Client: The site on my target, a PD-(D/E)XK nuclease domain-containing protein from Gammaproteobacteria, features a tryptophan on a helix near the N-terminus.

The target sequence is: MFSPDSSLYPWVMKFIEVTTNMCRKDLLNDISSTFQELGFSESTSSKPMTYLRNVKYPSIFPDKSDYAHFVVHTPMRTIQVVAKFQESSGTAIEKLGYTVMDAARSSYDDYLVVCGGSELLKHDRAIEFLNSYRSSAPKLTAVTVEELASFLGPDLGRHAA

My starting minibinder, of 63 residues, is: MPSVDELFDRLTAAMERRYGIVGRAYVRLLRRRSERALAPMSSEEEKRRWIEENVGRLLEAAE

Modelled complex:
Amino acid sequence: MFSPDSSLYPWVMKFIEVTTNMCRKDLLNDISSTFQELGFSESTSSKPMTYLRNVKYPSIFPDKSDYAHFVVHTPMRTIQVVAKFQESSGTAIEKLGYTVMDAARSSYDDYLVVCGGSELLKHDRAIEFLNSYRSSAPKLTAVTVEELASFLGPDLGRHAA
Amino acid sequence: MPSVDELFDRLTAAMERRYGIVGRAYVRLLRRRSERALAPMSSEEEKRRWIEENVGRLLEAAE
């Protein structure tokens, strides 16, 4: 996880708070920009150091498909990525429960939820909830968009130790 | 008076020294968000104040 040292933390937190005009499109663009800055290329093929958009996979519901916002291929693993944007009234618990069930059955190596939104407290609750269900969905991790680069960073080098 | 580009170039260098490619990616995110925050502002003075308060202060802490 990205953890700025104590001298930077107050300013990083202030910056996050003052950049409040975000929509779902902005969140998706911030995620893809982060992939690109880390050296991933957008692709239609499944090669290391690429990411794909809108990847079809079987839904929990029979004979239906869902679409992953992204699938990321690092040198170490495949990651299904779901963007969740918190708008105004809070997160419906049913949507988070669906996410846990979806993550539990994913065929990718890991399932990453990237949360964004103008109200930090609301997306922190969703992150806390999702991360509390790893016993049910071992592949599931939830992070903020600000934490995304540090989440992927270890995959970019040799971190076997 | 440093330009916005100069301030972000310096911030990128400082954060890359501290955190490597992760720091550089983080500054790119901050830059994208800054561009979105500044876009609706019509006043150059308002933009300059915002940049000094948010980017300039972070840069001072990071260098």

Consultant: That is target Trp11, which faces the binder's third helix along with Phe15. The binder's second helix runs past the target's acidic Asp30, Glu37 and Glu146. All the structures and binding effects here are computed estimates that would need confirming by experiment.

Client: Each mutant builds on the best binder so far, the parent sequence. Take Pro40→Arg with Arg57→Pro. Pro40 has no steady partner, and Arg57 lies against target Trp11. Favourable or unfavourable?

Consultant: Favourable in the prediction, so this becomes the parent sequence. Arg40 reaches target Met22, and Pro57 keeps the Trp11 contact. Arginine's longer reach may help, but neither swap is isolated.

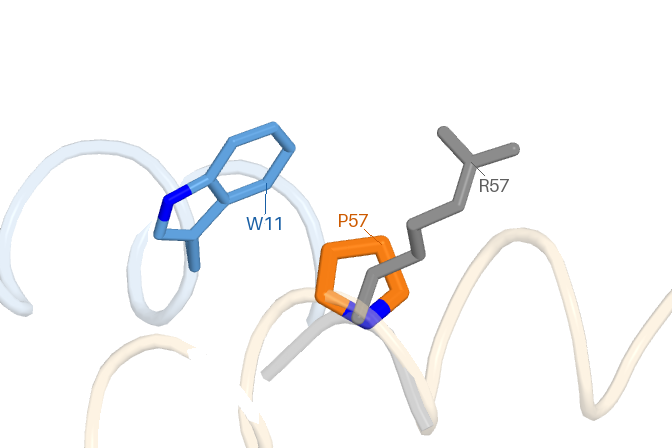
Arg57→Pro beside target Trp11, with the old side chain gray, the new one orange and target residues blue. Throughout, dashed lines are the polar contacts of just the one model drawn; the text follows the consensus of the predictions, so the two can differ.

Client: Should I prioritize Leu29→Lys with Leu58→Trp? Leu29 touches target Asp30 and Glu146, and Leu58 touches target Trp11.

Consultant: No, predicted binding falls sharply, and no reliable binding arrangement emerges. Lysine might seem suited to those acids, but leucine may be needed for its nonpolar shape, or tryptophan may be too bulky.

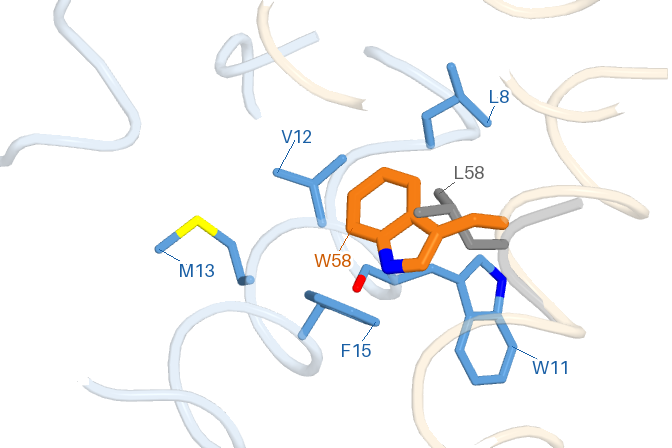
Leu58→Trp laid onto the parent's pose, near target Leu8, Trp11, Val12 and Phe15.

Client: Tighter or looser with Tyr26→His, Arg33→Leu and Pro57→Thr? Tyr26 contacts target Met1, Phe2, Val12 and Glu146. Arg33 forms salt bridges to target Asp30 and Glu146 and hydrogen bonds to Thr19 and Asn21. Pro57 meets target Trp11.

Consultant: Tighter, as modelled, and all three carry forward. His26 only grazes target Leu8 and Glu146, Leu33 rests on target Thr19, and Thr57 has no steady partner. Binder Arg24 gains a salt bridge to target Glu37, but with so much lost, the contacts do not explain the improvement.

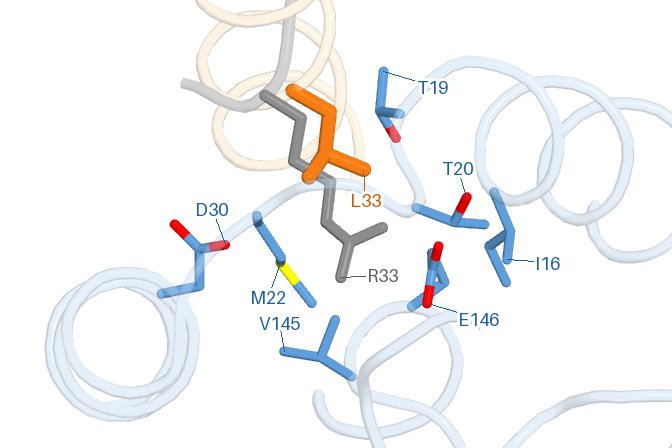
Arg33→Leu among target Thr19, Met22, Asp30 and Glu146.

Client: Is Arg28→Ile with Asn54→Asp favourable? Arg28 lies along target Glu37, and Asn54 against target Phe15.

Consultant: It is predicted to be unfavourable. Ile28 still touches Glu37, while Asp54 contacts target Trp11 instead. Removing a positive charge beside an acid could hurt, as could placing a negative one against aromatic rings.

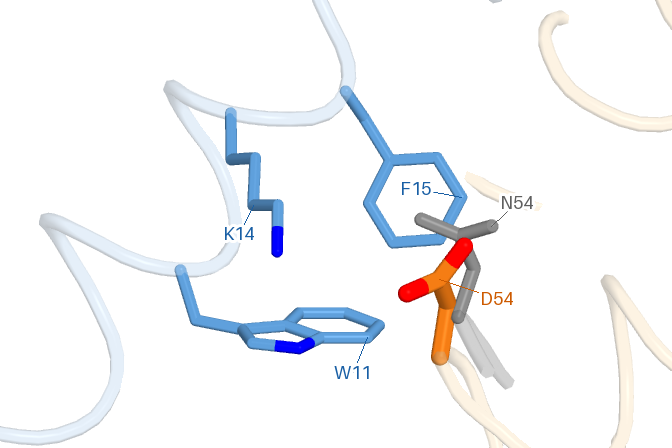
Asn54→Asp near target Trp11, Lys14 and Phe15.

Client: Would you prioritize Val22→Glu, Leu29→Ala and Leu58→Ile together? On the target, Val22 touches Phe2 and Ala149; Leu29 touches Asp30, Val145 and Glu146; and Leu58 touches Trp11 and Phe15.

Consultant: No, expected binding drops steeply, and the binder cannot be placed with confidence. Three nonpolar contacts change at once, through added charge, lost bulk and altered branching, and any could be responsible.

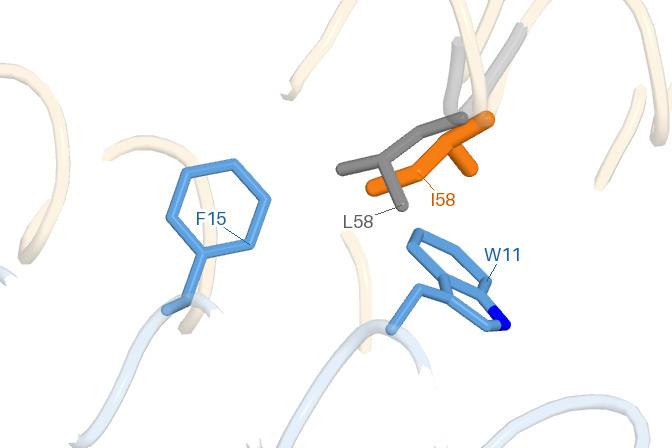
Leu58→Ile laid onto the parent's pose, beside target Trp11 and Phe15.

Client: How does Val22→Leu with Arg24→Glu compare? Val22 sits against target Phe2 and Ala149, and Arg24 pairs with target Glu37.

Consultant: Much looser by prediction, with no dependable model of the complex. Leucine may crowd a space that fits valine, and Glu24 would plausibly repel Glu37.

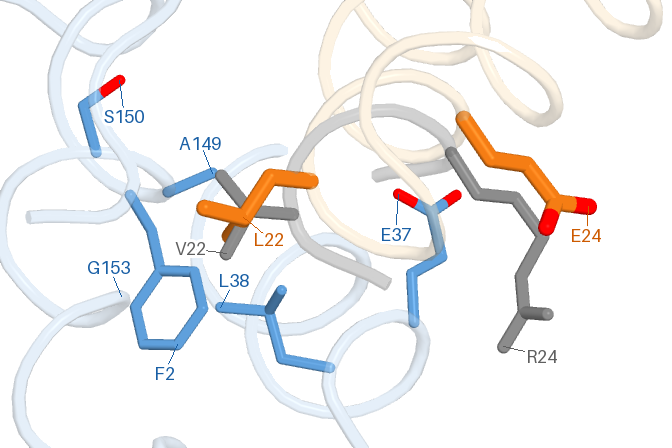
Val22→Leu and Arg24→Glu with target Phe2, Glu37, Leu38 and Ala149.

Client: And is Val22→Ala with His26→Leu favourable? Val22 has those same partners, while His26 just brushes target Leu8 and Glu146.

Consultant: Strongly unfavourable in the calculation. Ala22 keeps target Ala149 but loses Phe2, although Leu26 reaches target Phe2, Val12 and Glu146. Charged, larger and smaller replacements for Val22 all fare badly, which suggests a close fit, though each comes with other swaps.

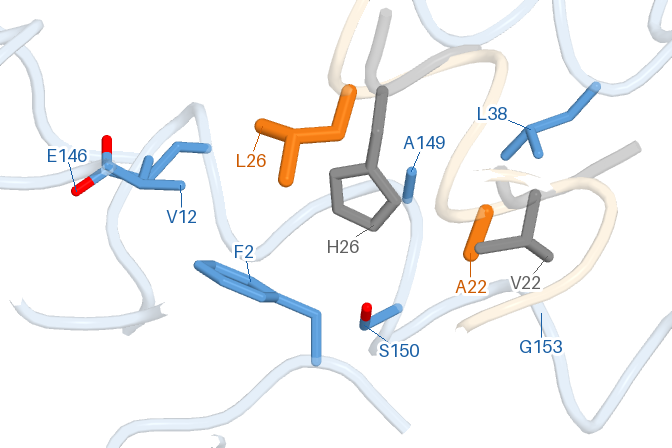
His26→Leu and Val22→Ala near target Phe2, Val12, Glu146 and Ala149.

Client: Does Arg32→Lys with Arg40→Phe deserve priority? Arg32 lies across target Asn29 and Ser33 and pairs with Asp30. Arg40 touches target Asn21.

Consultant: No, predicted binding falls. Lys32 keeps the salt bridge and hydrogen bonds to Ser33 but loses Asn29, while Phe40 still meets Asn21. Arginine's broad, polar tip may suit this polar patch better at either position.

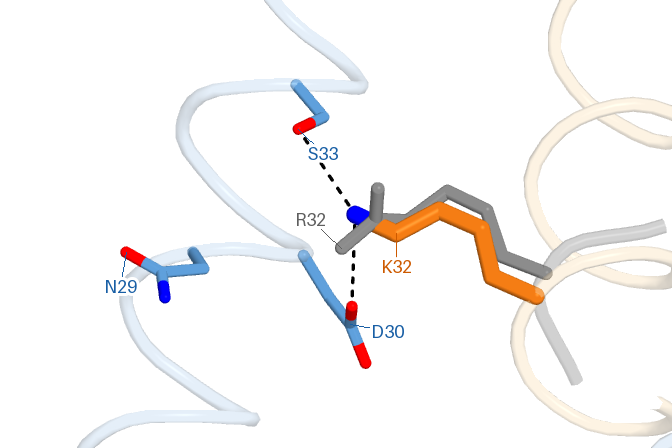
Arg32→Lys with target Asn29, Asp30 and Ser33.

Client: Is Thr57→Pro alone tighter or looser? Thr57 has no steady partner.

Consultant: Neither; computed affinity is about the same, so threonine stays. Pro57 regains target Trp11, while binder Arg24 loses its salt bridge. This suggests that the earlier three-swap gain owes more to position 26 or 33.

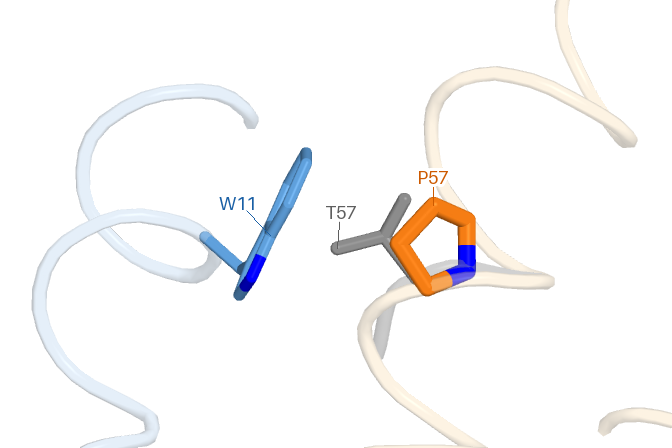
Thr57→Pro beside target Trp11.

Client: Is His26→Leu with Leu33→Arg favourable? His26 skims target Leu8 and Glu146, and Leu33 contacts target Thr19.

Consultant: Unfavourable, the prediction says. Arg33 restores the salt bridges to target Asp30 and Glu146, but Leu26 hardly reaches Glu146, and binder Ala25 loses target Leu38. Salt bridges may not repay the cost of taking charges out of water, although Leu26 could equally be responsible.

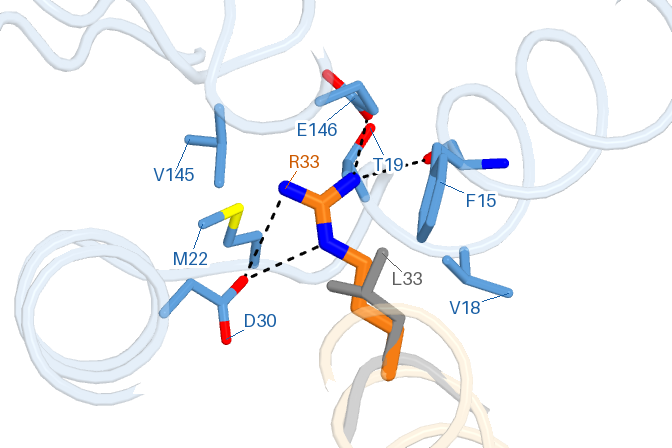
Leu33→Arg near target Thr19, Asp30 and Glu146.

Client: Should Arg24→Tyr with Ala25→Met be a priority? Arg24 pairs with target Glu37, and Ala25 sits against target Leu38.

Consultant: No, modelled binding is far weaker, and the binder's placement becomes uncertain. Methionine may not fit where alanine lets the helices approach closely, and tyrosine gives up the charge pairing.

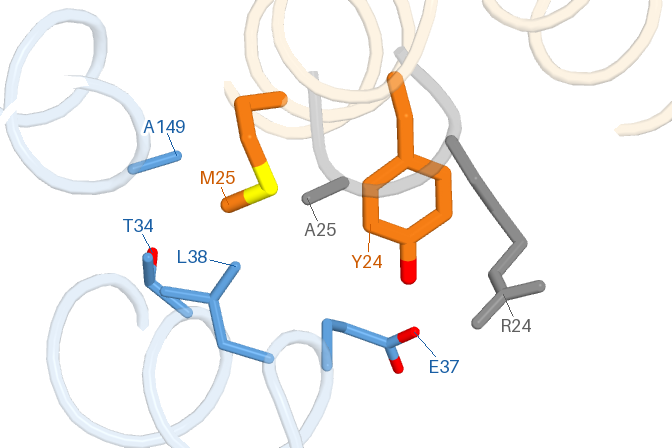
Ala25→Met and Arg24→Tyr near target Thr34, Glu37, Leu38 and Ala149.

Client: Tighter or looser with just Leu33→Gln? Leu33 rests on target Thr19.

Consultant: Tighter in the prediction, making this the parent sequence. Gln33 hydrogen bonds to target Glu146, although binder Trp50 loses contact with target Phe15. A neutral amide probably satisfies the acid, as leucine cannot, without bringing arginine's charge into the interface.

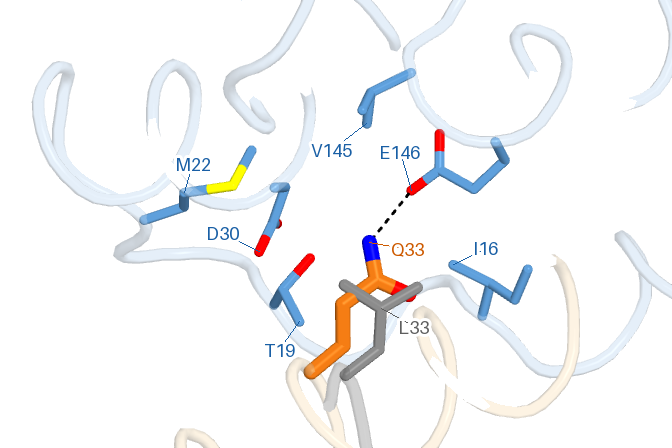
Leu33→Gln among target Thr19, Asp30, Val145 and Glu146.

Client: Is His26→Phe with Lys47→Arg favourable? In this parent, His26 touches target Leu8 and Ala149 and hydrogen bonds to Ser150 and the Glu146 backbone. Lys47 has no steady partner.

Consultant: Favourable, as computed, and both swaps carry forward. Phe26 meets target Met1, Phe2 and Val12, while Arg47 still lacks a partner. The binder shifts, bringing its first helix against target Met1 and Leu8 and giving up Arg24's salt bridge. A nonpolar ring in this hydrophobic cluster is the likelier cause, though it is not isolated.

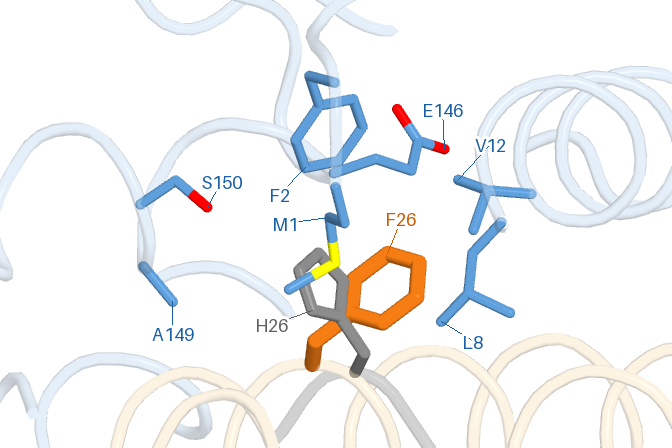
His26→Phe near target Met1, Phe2, Val12 and Ser150.

Client: Do I prioritize Tyr19→Thr, Ile21→His and Leu58→Lys? On the target, Tyr19 covers Met1 and Leu8, Ile21 meets Leu38 and His159, and Leu58 meets Trp11 and Phe15.

Consultant: No, expected binding declines. The binder's Thr19 has no steady partner, His21 makes only glancing contacts, and Lys58 keeps Phe15 but loses Trp11. Thinner hydrophobic coverage is a plausible reason.

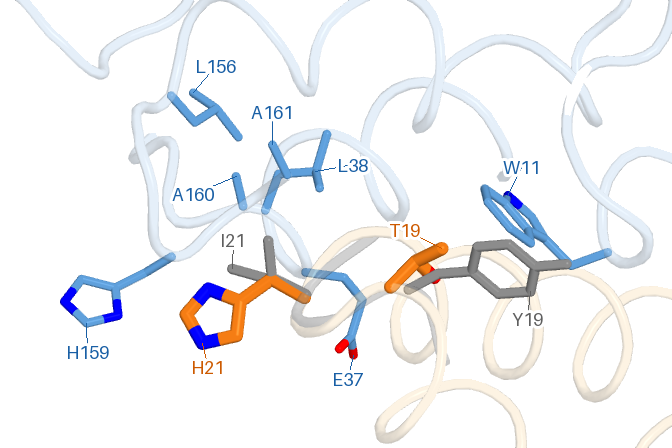
Ile21→His and Tyr19→Thr with target Trp11, Leu38 and His159.

Client: Is Arg18→Val with Leu29→Asn tighter or looser? Arg18 lies on target Leu8, and Leu29 on target Asp30, Val145 and Glu146.

Consultant: Far looser, by prediction. The binder's Val18 has no steady partner, its Asn29 only grazes leucine's former neighbours, and its first helix loses contacts with target Met1 and Leu8. Valine may be too short, and asparagine too polar.

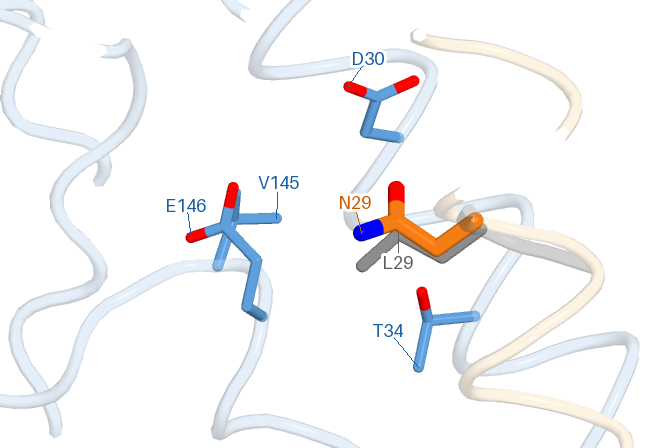
Leu29→Asn among target Asp30, Thr34, Val145 and Glu146.

Client: Favourable or unfavourable for Ala25→Ser with Leu29→Ile? Ala25 touches target Leu38, and Leu29 has the partners just named.

Consultant: Predicted to be very unfavourable. Ser25 only brushes Leu38 and its neighbours, while Ile29 keeps leucine's partners, so the contacts hardly explain so large a drop. Serine's hydroxyl may be poorly accommodated, and both new residues favor helices less than the old ones.

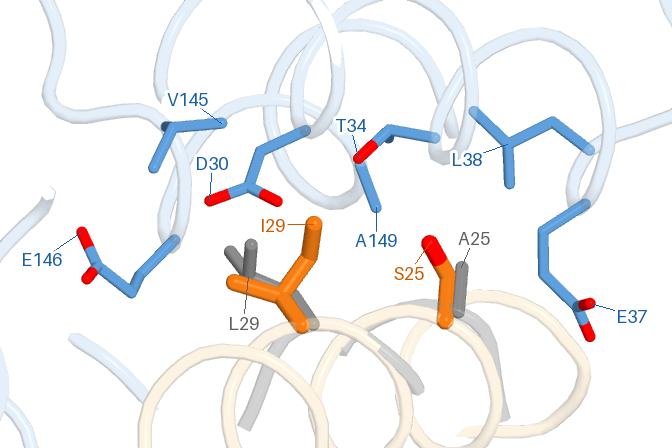
Leu29→Ile and Ala25→Ser near target Asp30, Leu38, Val145 and Glu146.

Client: Should I prioritize Ser34→Ala with Glu53→Trp? Ser34 grazes target Phe15 and Thr19, and Glu53 has a backbone hydrogen bond with target Lys14.

Consultant: No particular reason; predicted binding is essentially unchanged, and the parent sequence stays. Ala34 remains marginal, while Trp53 keeps the hydrogen bond and leans on Lys14. These positions may be too peripheral to matter much.

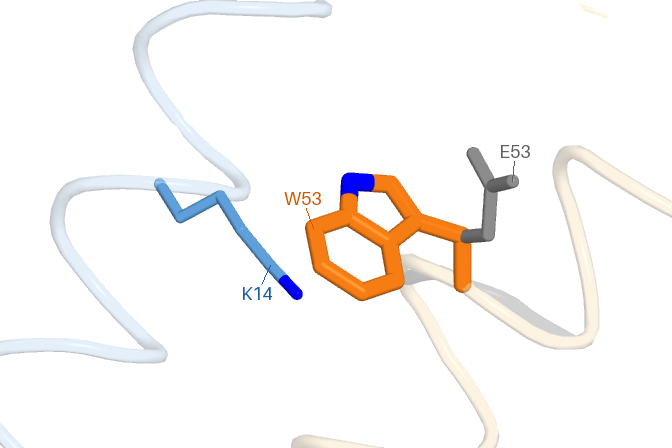
Glu53→Trp beside target Lys14.

Client: Which design comes out best overall?

Consultant: The one carrying Tyr26→Phe, Arg33→Gln, Pro40→Arg, Lys47→Arg and Arg57→Thr. It is predicted to bind far better than the start, with a confidently modelled interface.

Its sequence is: MPSVDELFDRLTAAMERRYGIVGRAFVRLLRRQSERALARMSSEEERRRWIEENVGTLLEAAE

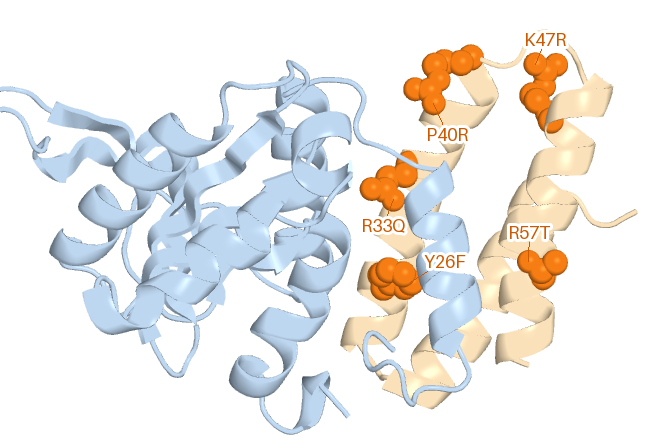
The whole final complex, with the target pale blue, the binder pale orange and side chains that differ from the start as orange spheres.

Client: So what does this target want from a binder?

Consultant: The predictions favor a closely fitted, nonpolar face on the binder's second helix: Val22 against target Ala149, little Ala25 against target Leu38, Leu29 against target Val145, and Phe26 in the target's Met1, Phe2 and Val12 cluster. On either side, binder Met15 and Tyr19 cover target Met1 and Leu8, while binder Trp50 and Leu58 cover target Phe15, with Leu58 also meeting Trp11.

For the polar patch, they favor neutral Gln33 hydrogen bonding to target Glu146 and Thr19, alongside binder Arg28, Arg32 and Arg36 pairing with target Glu37, Asp30 and Asp26. Binder positions 34, 53 and 57 look tolerant of the swaps tried.

They disfavor changing size or polarity at binder positions 22, 25, 29 and 58, and putting acids at 24 or 54, although that evidence comes from combined swaps. An extra salt bridge or contact is not enough by itself to predict tighter binding.